Biochemist: This site on a J domain-containing protein from the Bacteroidota/Chlorobiota group combines greasy strands, exposed loop backbone and an acidic helical face. How can one small binder satisfy all of that?

The target sequence is: MRYFSGISDINSLTLIYRRLAMLNHPDMGGNPEVMKRINIEYEELKSQLKGENKENSGYSINQEVFVNKSPARIIHIGEYIIIVQSTLTNRKAIFNKKSGICLSNPELKLSTKKHIRYAGR

The starting 67-residue minibinder is: NPLSSKEIYDIADKFLKRLELILKYSRDKEAIEEIKRRTREALKKLGDKDLAELFEEAFENIIKKAQ

In silico complex, binder last:
Amino acid sequence: MRYFSGISDINSLTLIYRRLAMLNHPDMGGNPEVMKRINIEYEELKSQLKGENKENSGYSINQEVFVNKSPARIIHIGEYIIIVQSTLTNRKAIFNKKSGICLSNPELKLSTKKHIRYAGR
Amino acid sequence: NPLSSKEIYDIADKFLKRLELILKYSRDKEAIEEIKRRTREALKKLGDKDLAELFEEAFENIIKKAQ
Repeated sequence: MRYFSGISDINSLTLIYRRLAMLNHPDMGGNPEVMKRINIEYEELKSQLKGENKENSGYSINQEVFVNKSPARIIHIGEYIIIVQSTLTNRKAIFNKKSGICLSNPELKLSTKKHIRYAGR
Repeated sequence: NPLSSKEIYDIADKFLKRLELILKYSRDKEAIEEIKRRTREALKKLGDKDLAELFEEAFENIIKKAQ
């Protein structure tokens, strides 16, 4: 990181970001490209620091989940994604953690509820 | 010496987040191509071709959605 080296807590990050934004804001004569890089580094480090303090958002490794109707288990919980593996086929799929929607196929949705069979199909 | 699956998943997760931020703040085509290249390099170490293809597809879908 260029602009936030050595920062390990959210309060210090916020303080330094506000100072950097004030000094580099385009309205104050700052370079817009520098401000874009500051914003990217800020959001990335903010997410890392918050992610380290927030354990898994209620998910657990090996937790049983469902991809639509199909059983799977969680094999990875990241800051942005969840990876699951089908217990029937061993195929893996990648989901957006917040939305529960598969990144490669928006028809696939992650659920923690057991699938309820249709009587009438 | 070789990276674990967890370490590779964490690297790919960080690259997906960085791509999202680049698309939000800059839309710099050179930065987008650099993050795609770095991700492809990291995914080669995964040893799981099917999962690597899923990550590649995820990057392309995120870029397409942002257009």

Structural biologist: We can work through it mutant by mutant, comparing each with the current lead, which at first is the starting design. All structures and outcomes here are computed predictions, not measurements.

Biochemist: How would you characterise the impact of the binder substitutions Asp48Lys and Phe55Tyr, together, on the bound state?

Structural biologist: It is predicted to be strongly destabilised. Asp48, in a binder loop, forms a salt bridge with target Lys92, whereas lysine finds no lasting partner. Phe55, on helix 3, rests against target Ile81, Ile83 and Ile94, and tyrosine loses Ile81. Binder Asp50 takes up the bridge to Lys92, apparently without compensating. Either substitution could be responsible.

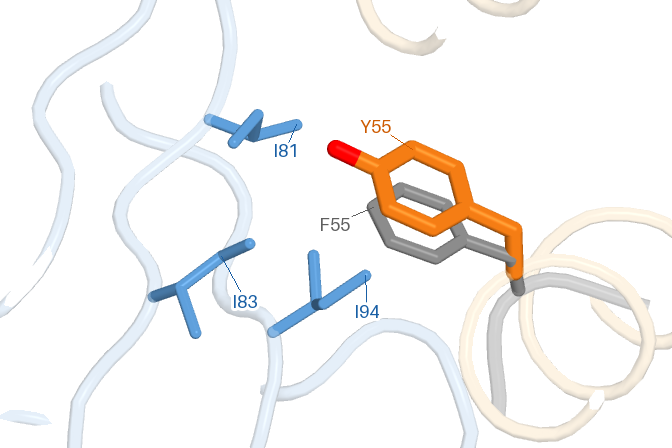
Phe55Tyr beside target Ile81, Ile83 and Ile94, with the old side chain gray, the new one orange and target residues blue. Only one of the repeated predictions is pictured each time, with dashes for its possible hydrogen bonds; only those that persist from model to model count as bonds in the text.

Biochemist: I'm deciding whether to order Asp48Leu. Does it bind better or worse than the current lead?

Structural biologist: Much worse; predicted binding drops sharply. Leucine cannot replace the salt bridge to target Lys92, and the binder can no longer be placed reliably. That suggests the loop's negative charge matters.

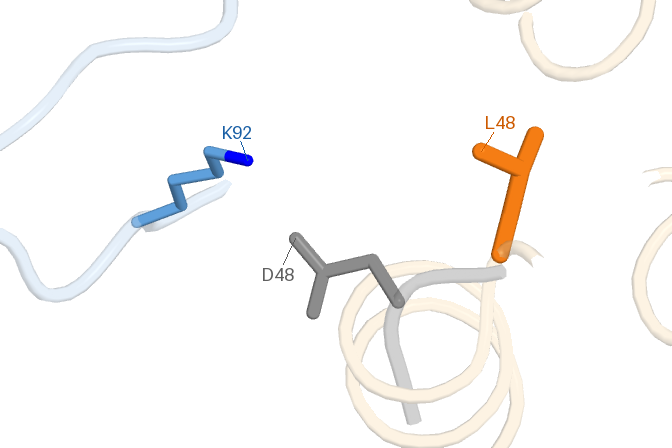
Asp48Leu beside target Lys92.

Biochemist: Can I order Phe55Leu without worrying about losing binding?

Structural biologist: No, binding is expected to drop. Leucine keeps target Ile94 but loses Ile81 and Ile83. It is still hydrophobic, but probably too small to span the patch that the ring covers.

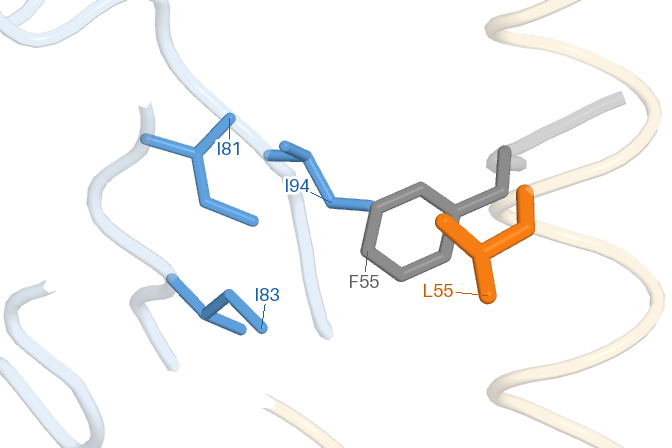
Phe55Leu with target Ile81, Ile83 and Ile94.

Biochemist: Hypothetically, would Asp13Leu make binding worse or better?

Structural biologist: Far worse, as modelled. From helix 1, Asp13 nestles against the target from Gly78 to Ile81 and hydrogen-bonds to the backbone of Glu79, Tyr80 and Ile81. A leucine side chain cannot make those bonds, which may be why no convincing complex emerges.

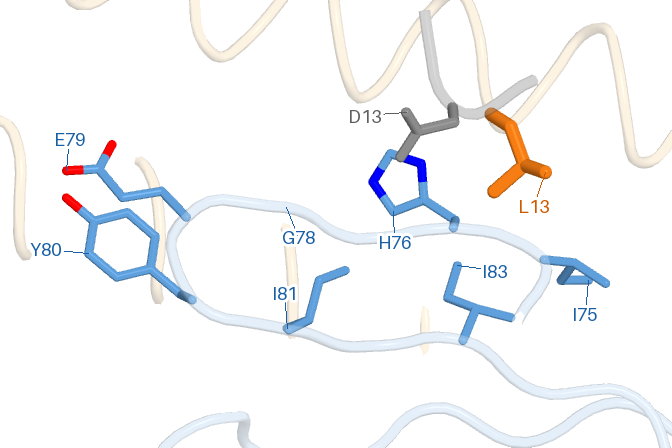
Asp13Leu with target Gly78, Glu79, Tyr80, Ile81 and their neighbours.

Biochemist: Is Asp10Leu with Leu51Trp harmful or helpful?

Structural biologist: Very harmful, by prediction. Asp10 on helix 1 only grazes target His76, while Leu51 on helix 3 lies against target Lys92 and Ile94. Tryptophan might be too bulky there, but the mutant's placement is uncertain and the substitutions' effects cannot be separated.

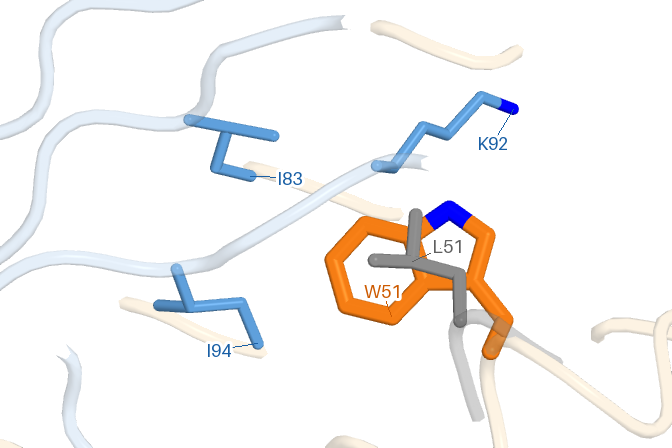
Leu51Trp with target Ile83, Lys92 and Ile94.

Biochemist: Does Arg18Tyr with Phe55Trp sacrifice binding strength?

Structural biologist: Yes, a great deal of predicted strength, and no dependable arrangement remains. Tyrosine lacks the charge for the salt bridge from helix 1 to target Glu44, and tryptophan may crowd the isoleucines beneath Phe55. Either or both could explain it.

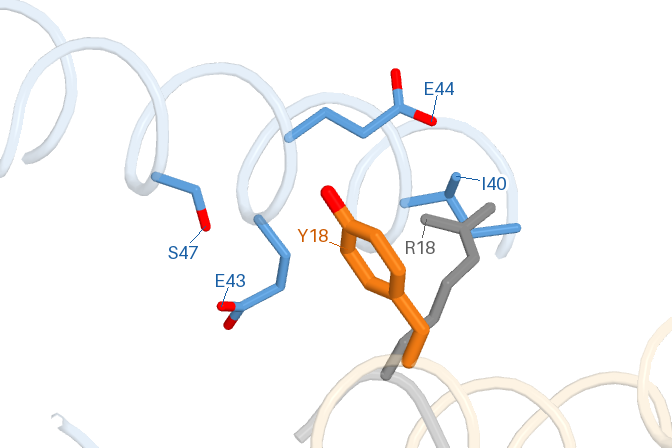
Arg18Tyr with target Ile40, Glu43, Glu44 and Ser47.

Biochemist: What does Leu21Tyr do to the bound state?

Structural biologist: It destabilises the modelled complex. Leu21, on helix 1, fits against Ile40, Glu43 and Glu44 of the target helix, while tyrosine makes no stable contact. The salt bridge from binder Arg18 to Glu44 also goes, so the larger ring seems to disturb its neighbours.

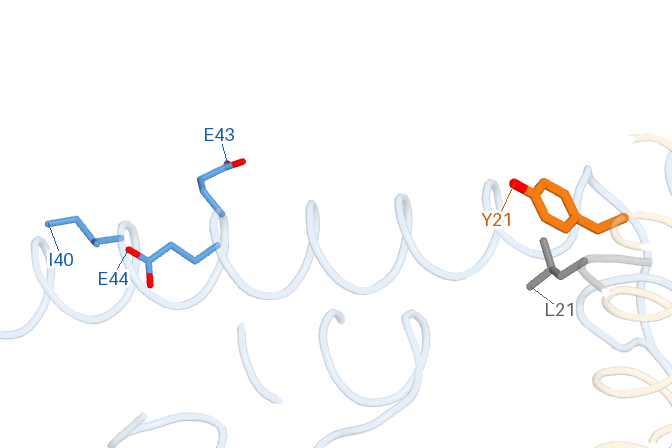
Leu21Tyr with target Ile40, Glu43 and Glu44.

Biochemist: Suppose I order Glu20Thr. Does it bind better or worse than the current lead?

Structural biologist: Better; predicted binding improves. Glu20 on helix 1 hardly meets target Tyr80, whereas threonine settles against it. A short, uncharged side chain plausibly suits that aromatic neighbour better than a long acid. This mutant becomes the current lead.

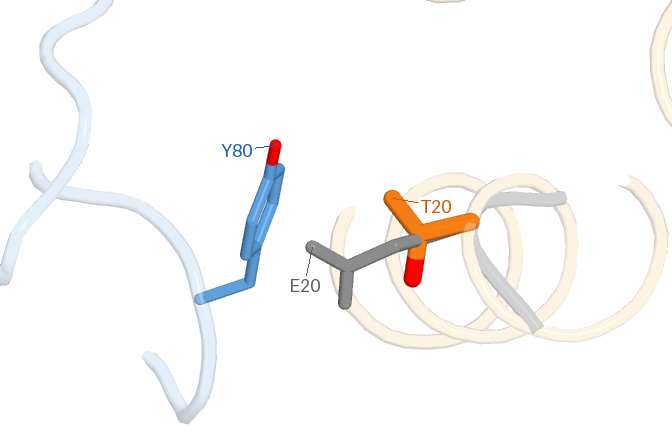
Glu20Thr beside target Tyr80.

Biochemist: Can I add Lys17Glu without losing binding?

Structural biologist: No, computed binding falls steeply. Lys17, also on helix 1, lies along target Tyr80, and glutamate only brushes it. The charge reversal may also be unwelcome near acidic target residues such as Glu79.

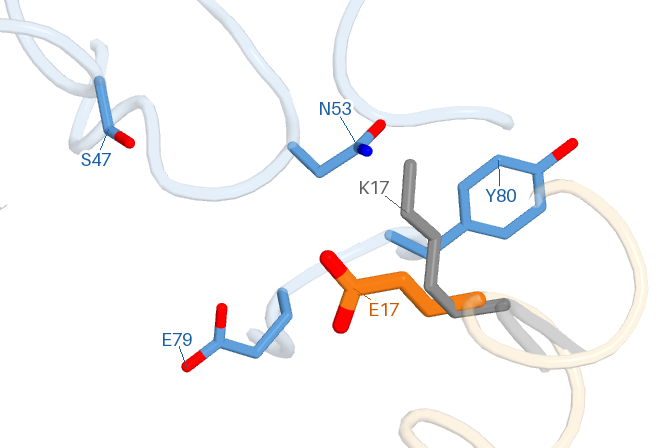
Lys17Glu with target Ser47, Asn53, Glu79 and Tyr80.

Biochemist: Would Phe55Tyr alone make the current lead worse or better?

Structural biologist: Far worse, the prediction says. The ring still touches target Ile81, Ile83 and Ile94, so its own contacts don't explain the loss. However, binder Asp13 loses contact with target Gly78 and its hydrogen bond to the Ile81 backbone. Perhaps accommodating a hydroxyl on a greasy patch shifts the binder.

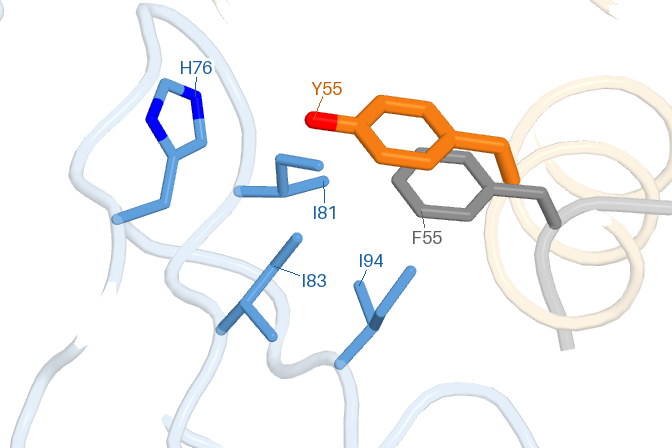
Phe55Tyr with target His76, Ile81, Ile83 and Ile94.

Biochemist: Is Asn61Gln harmful or helpful?

Structural biologist: Neither, apparently, in the model. Asn61 on helix 3 hydrogen-bonds to the backbone of target Leu103, and the longer glutamine leans on Ser104 instead. The trade looks about even, and the current lead keeps asparagine.

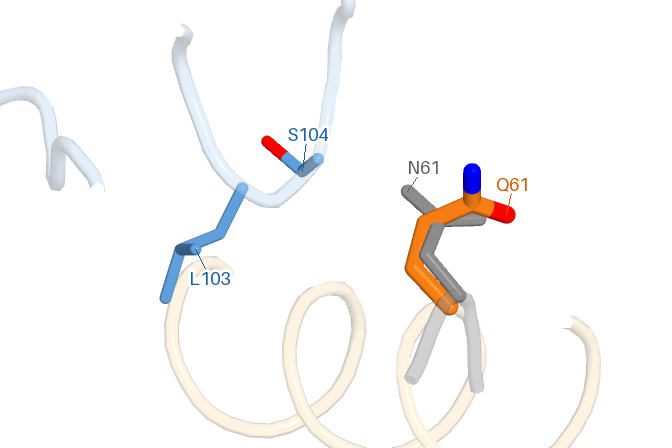
Asn61Gln with target Leu103 and Ser104.

Biochemist: Does Leu16Glu sacrifice binding strength?

Structural biologist: Yes, the expected loss is large. Leu16 on helix 1 covers target Tyr80 and Ile81, and with glutamate the binder has no well-defined position. Burying a charge against those side chains is probably costly.

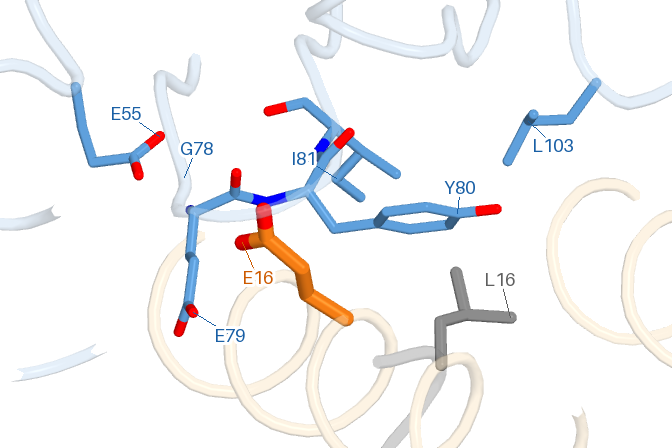
Leu16Glu laid onto the earlier design's pose, with target Glu79, Tyr80, Ile81 and Leu103 among the residues drawn.

Biochemist: How does Leu21Asn affect the bound state?

Structural biologist: It is greatly destabilised in the prediction. In the current lead, Leu21 rests against target Glu43 and Glu44, presumably along their hydrocarbon portions. The polar asparagine holds on to neither. Taken with the tyrosine result, this suggests that both shape and hydrophobicity count.

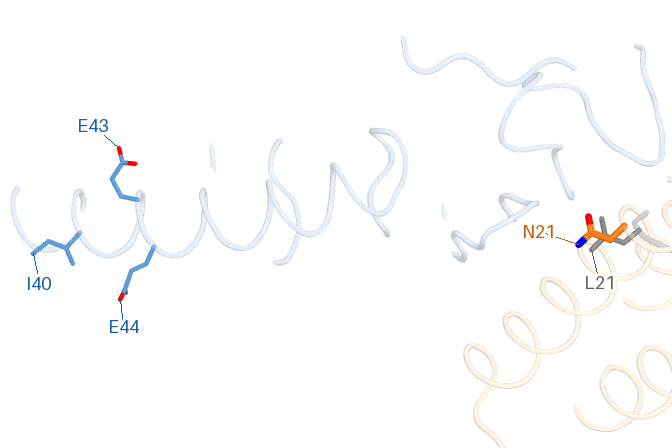
Leu21Asn with target Ile40, Glu43 and Glu44.

Biochemist: I'm considering ordering Leu16Arg. Is it better or worse than the current lead?

Structural biologist: Far worse for predicted binding. Arginine replaces the leucine that sits on target Tyr80 and Ile81, and no trustworthy complex results. Since both charges fare badly here, the likely need is for a nonpolar side chain.

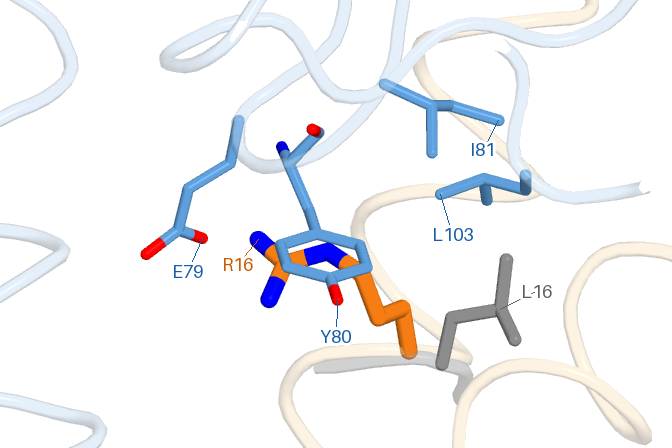
Leu16Arg laid onto the earlier design's pose, with target Glu79, Tyr80, Ile81 and Leu103.

Biochemist: Can I order Asp10Glu without worrying?

Structural biologist: Yes, binding is expected to hold steady. Glutamate reaches target His76, which aspartate only skims, but the closer contact brings no evident benefit. Asp10 stays.

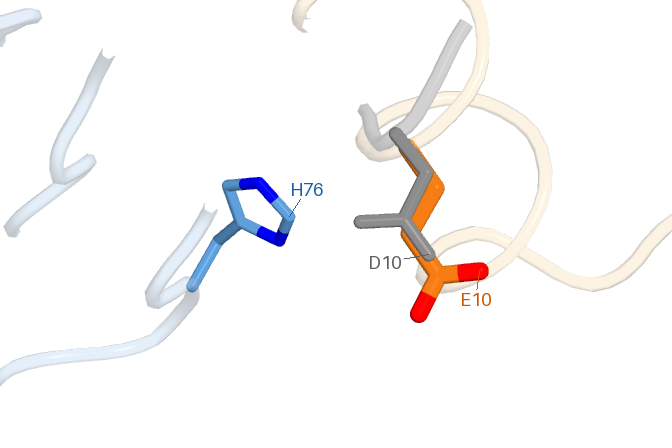
Asp10Glu beside target His76.

Biochemist: Hypothetically, would Thr20Ser with Thr39Leu make binding worse or better?

Structural biologist: Better, as computed, and both enter the current lead. Serine keeps the contact with target Tyr80, while position 39, on binder helix 2, has no persistent target contact before or after. Binder Asn61 gains a hydrogen bond to the backbone of target Ser104. Leucine might steady the binder's own helix, but neither substitution can be credited alone.

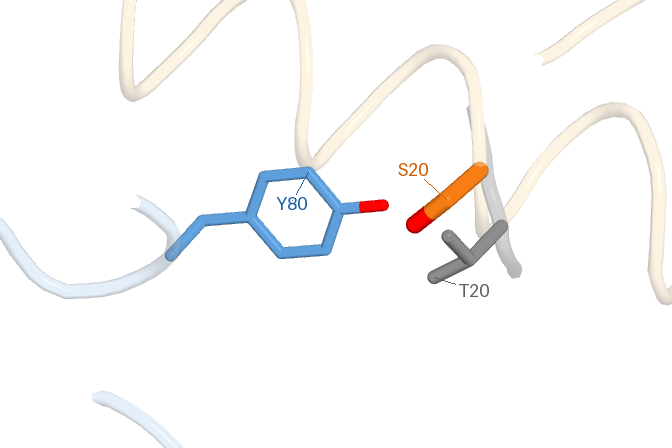
Thr20Ser beside target Tyr80.

Biochemist: Is Leu3Pro harmful or helpful?

Structural biologist: Neither, going by the prediction. This binder loop position doesn't engage the target with either residue. Binder Leu21 loses contact with target Glu44, and Asn61 loses its new bond to Ser104, at no apparent cost. Leu3 stays.

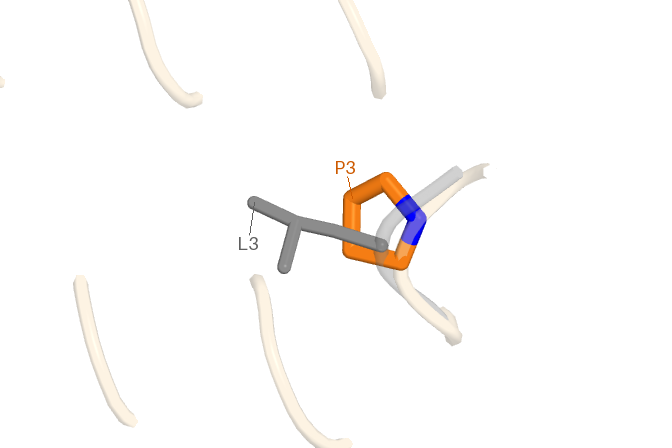
Leu3Pro, with no target residue close enough to draw.

Biochemist: Which design comes out best overall?

Structural biologist: The one carrying Glu20Ser and Thr39Leu relative to the start, which it is predicted to outperform by a wide margin, with a confidently modelled interface.

Its sequence is: NPLSSKEIYDIADKFLKRLSLILKYSRDKEAIEEIKRRLREALKKLGDKDLAELFEEAFENIIKKAQ

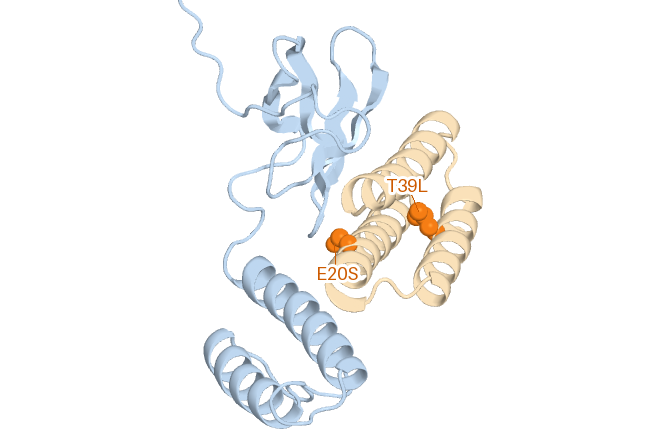
The final complex, with the target pale blue, the binder pale orange and side chains that differ from the start as orange spheres.

Biochemist: So what does this target want from a binder?

Structural biologist: The predictions favor well-fitted hydrophobic side chains: phenylalanine at 55 across the target's isoleucines, leucine at 16 against Tyr80 and leucine at 21 against the target helix. Binder Tyr9, Tyr25 and Leu51 extend that surface, though no mutant tests them alone. Among polar residues, the predictions favor Asp13 for the target's loop backbone, Asp48 for its Lys92, and Lys17 plus a small, uncharged residue at 20 beside its Tyr80. Binder Arg18 and Lys24 pair with the acidic helix in the model, and positions 10 and 61 tolerate slightly longer side chains of the same kind.

The predictions argue against either charge at 16, an acid at 17, leucine in place of the aspartates at 13 or 48, a bulky or polar residue at 21, and shrinking or hydroxylating the side chain at 55.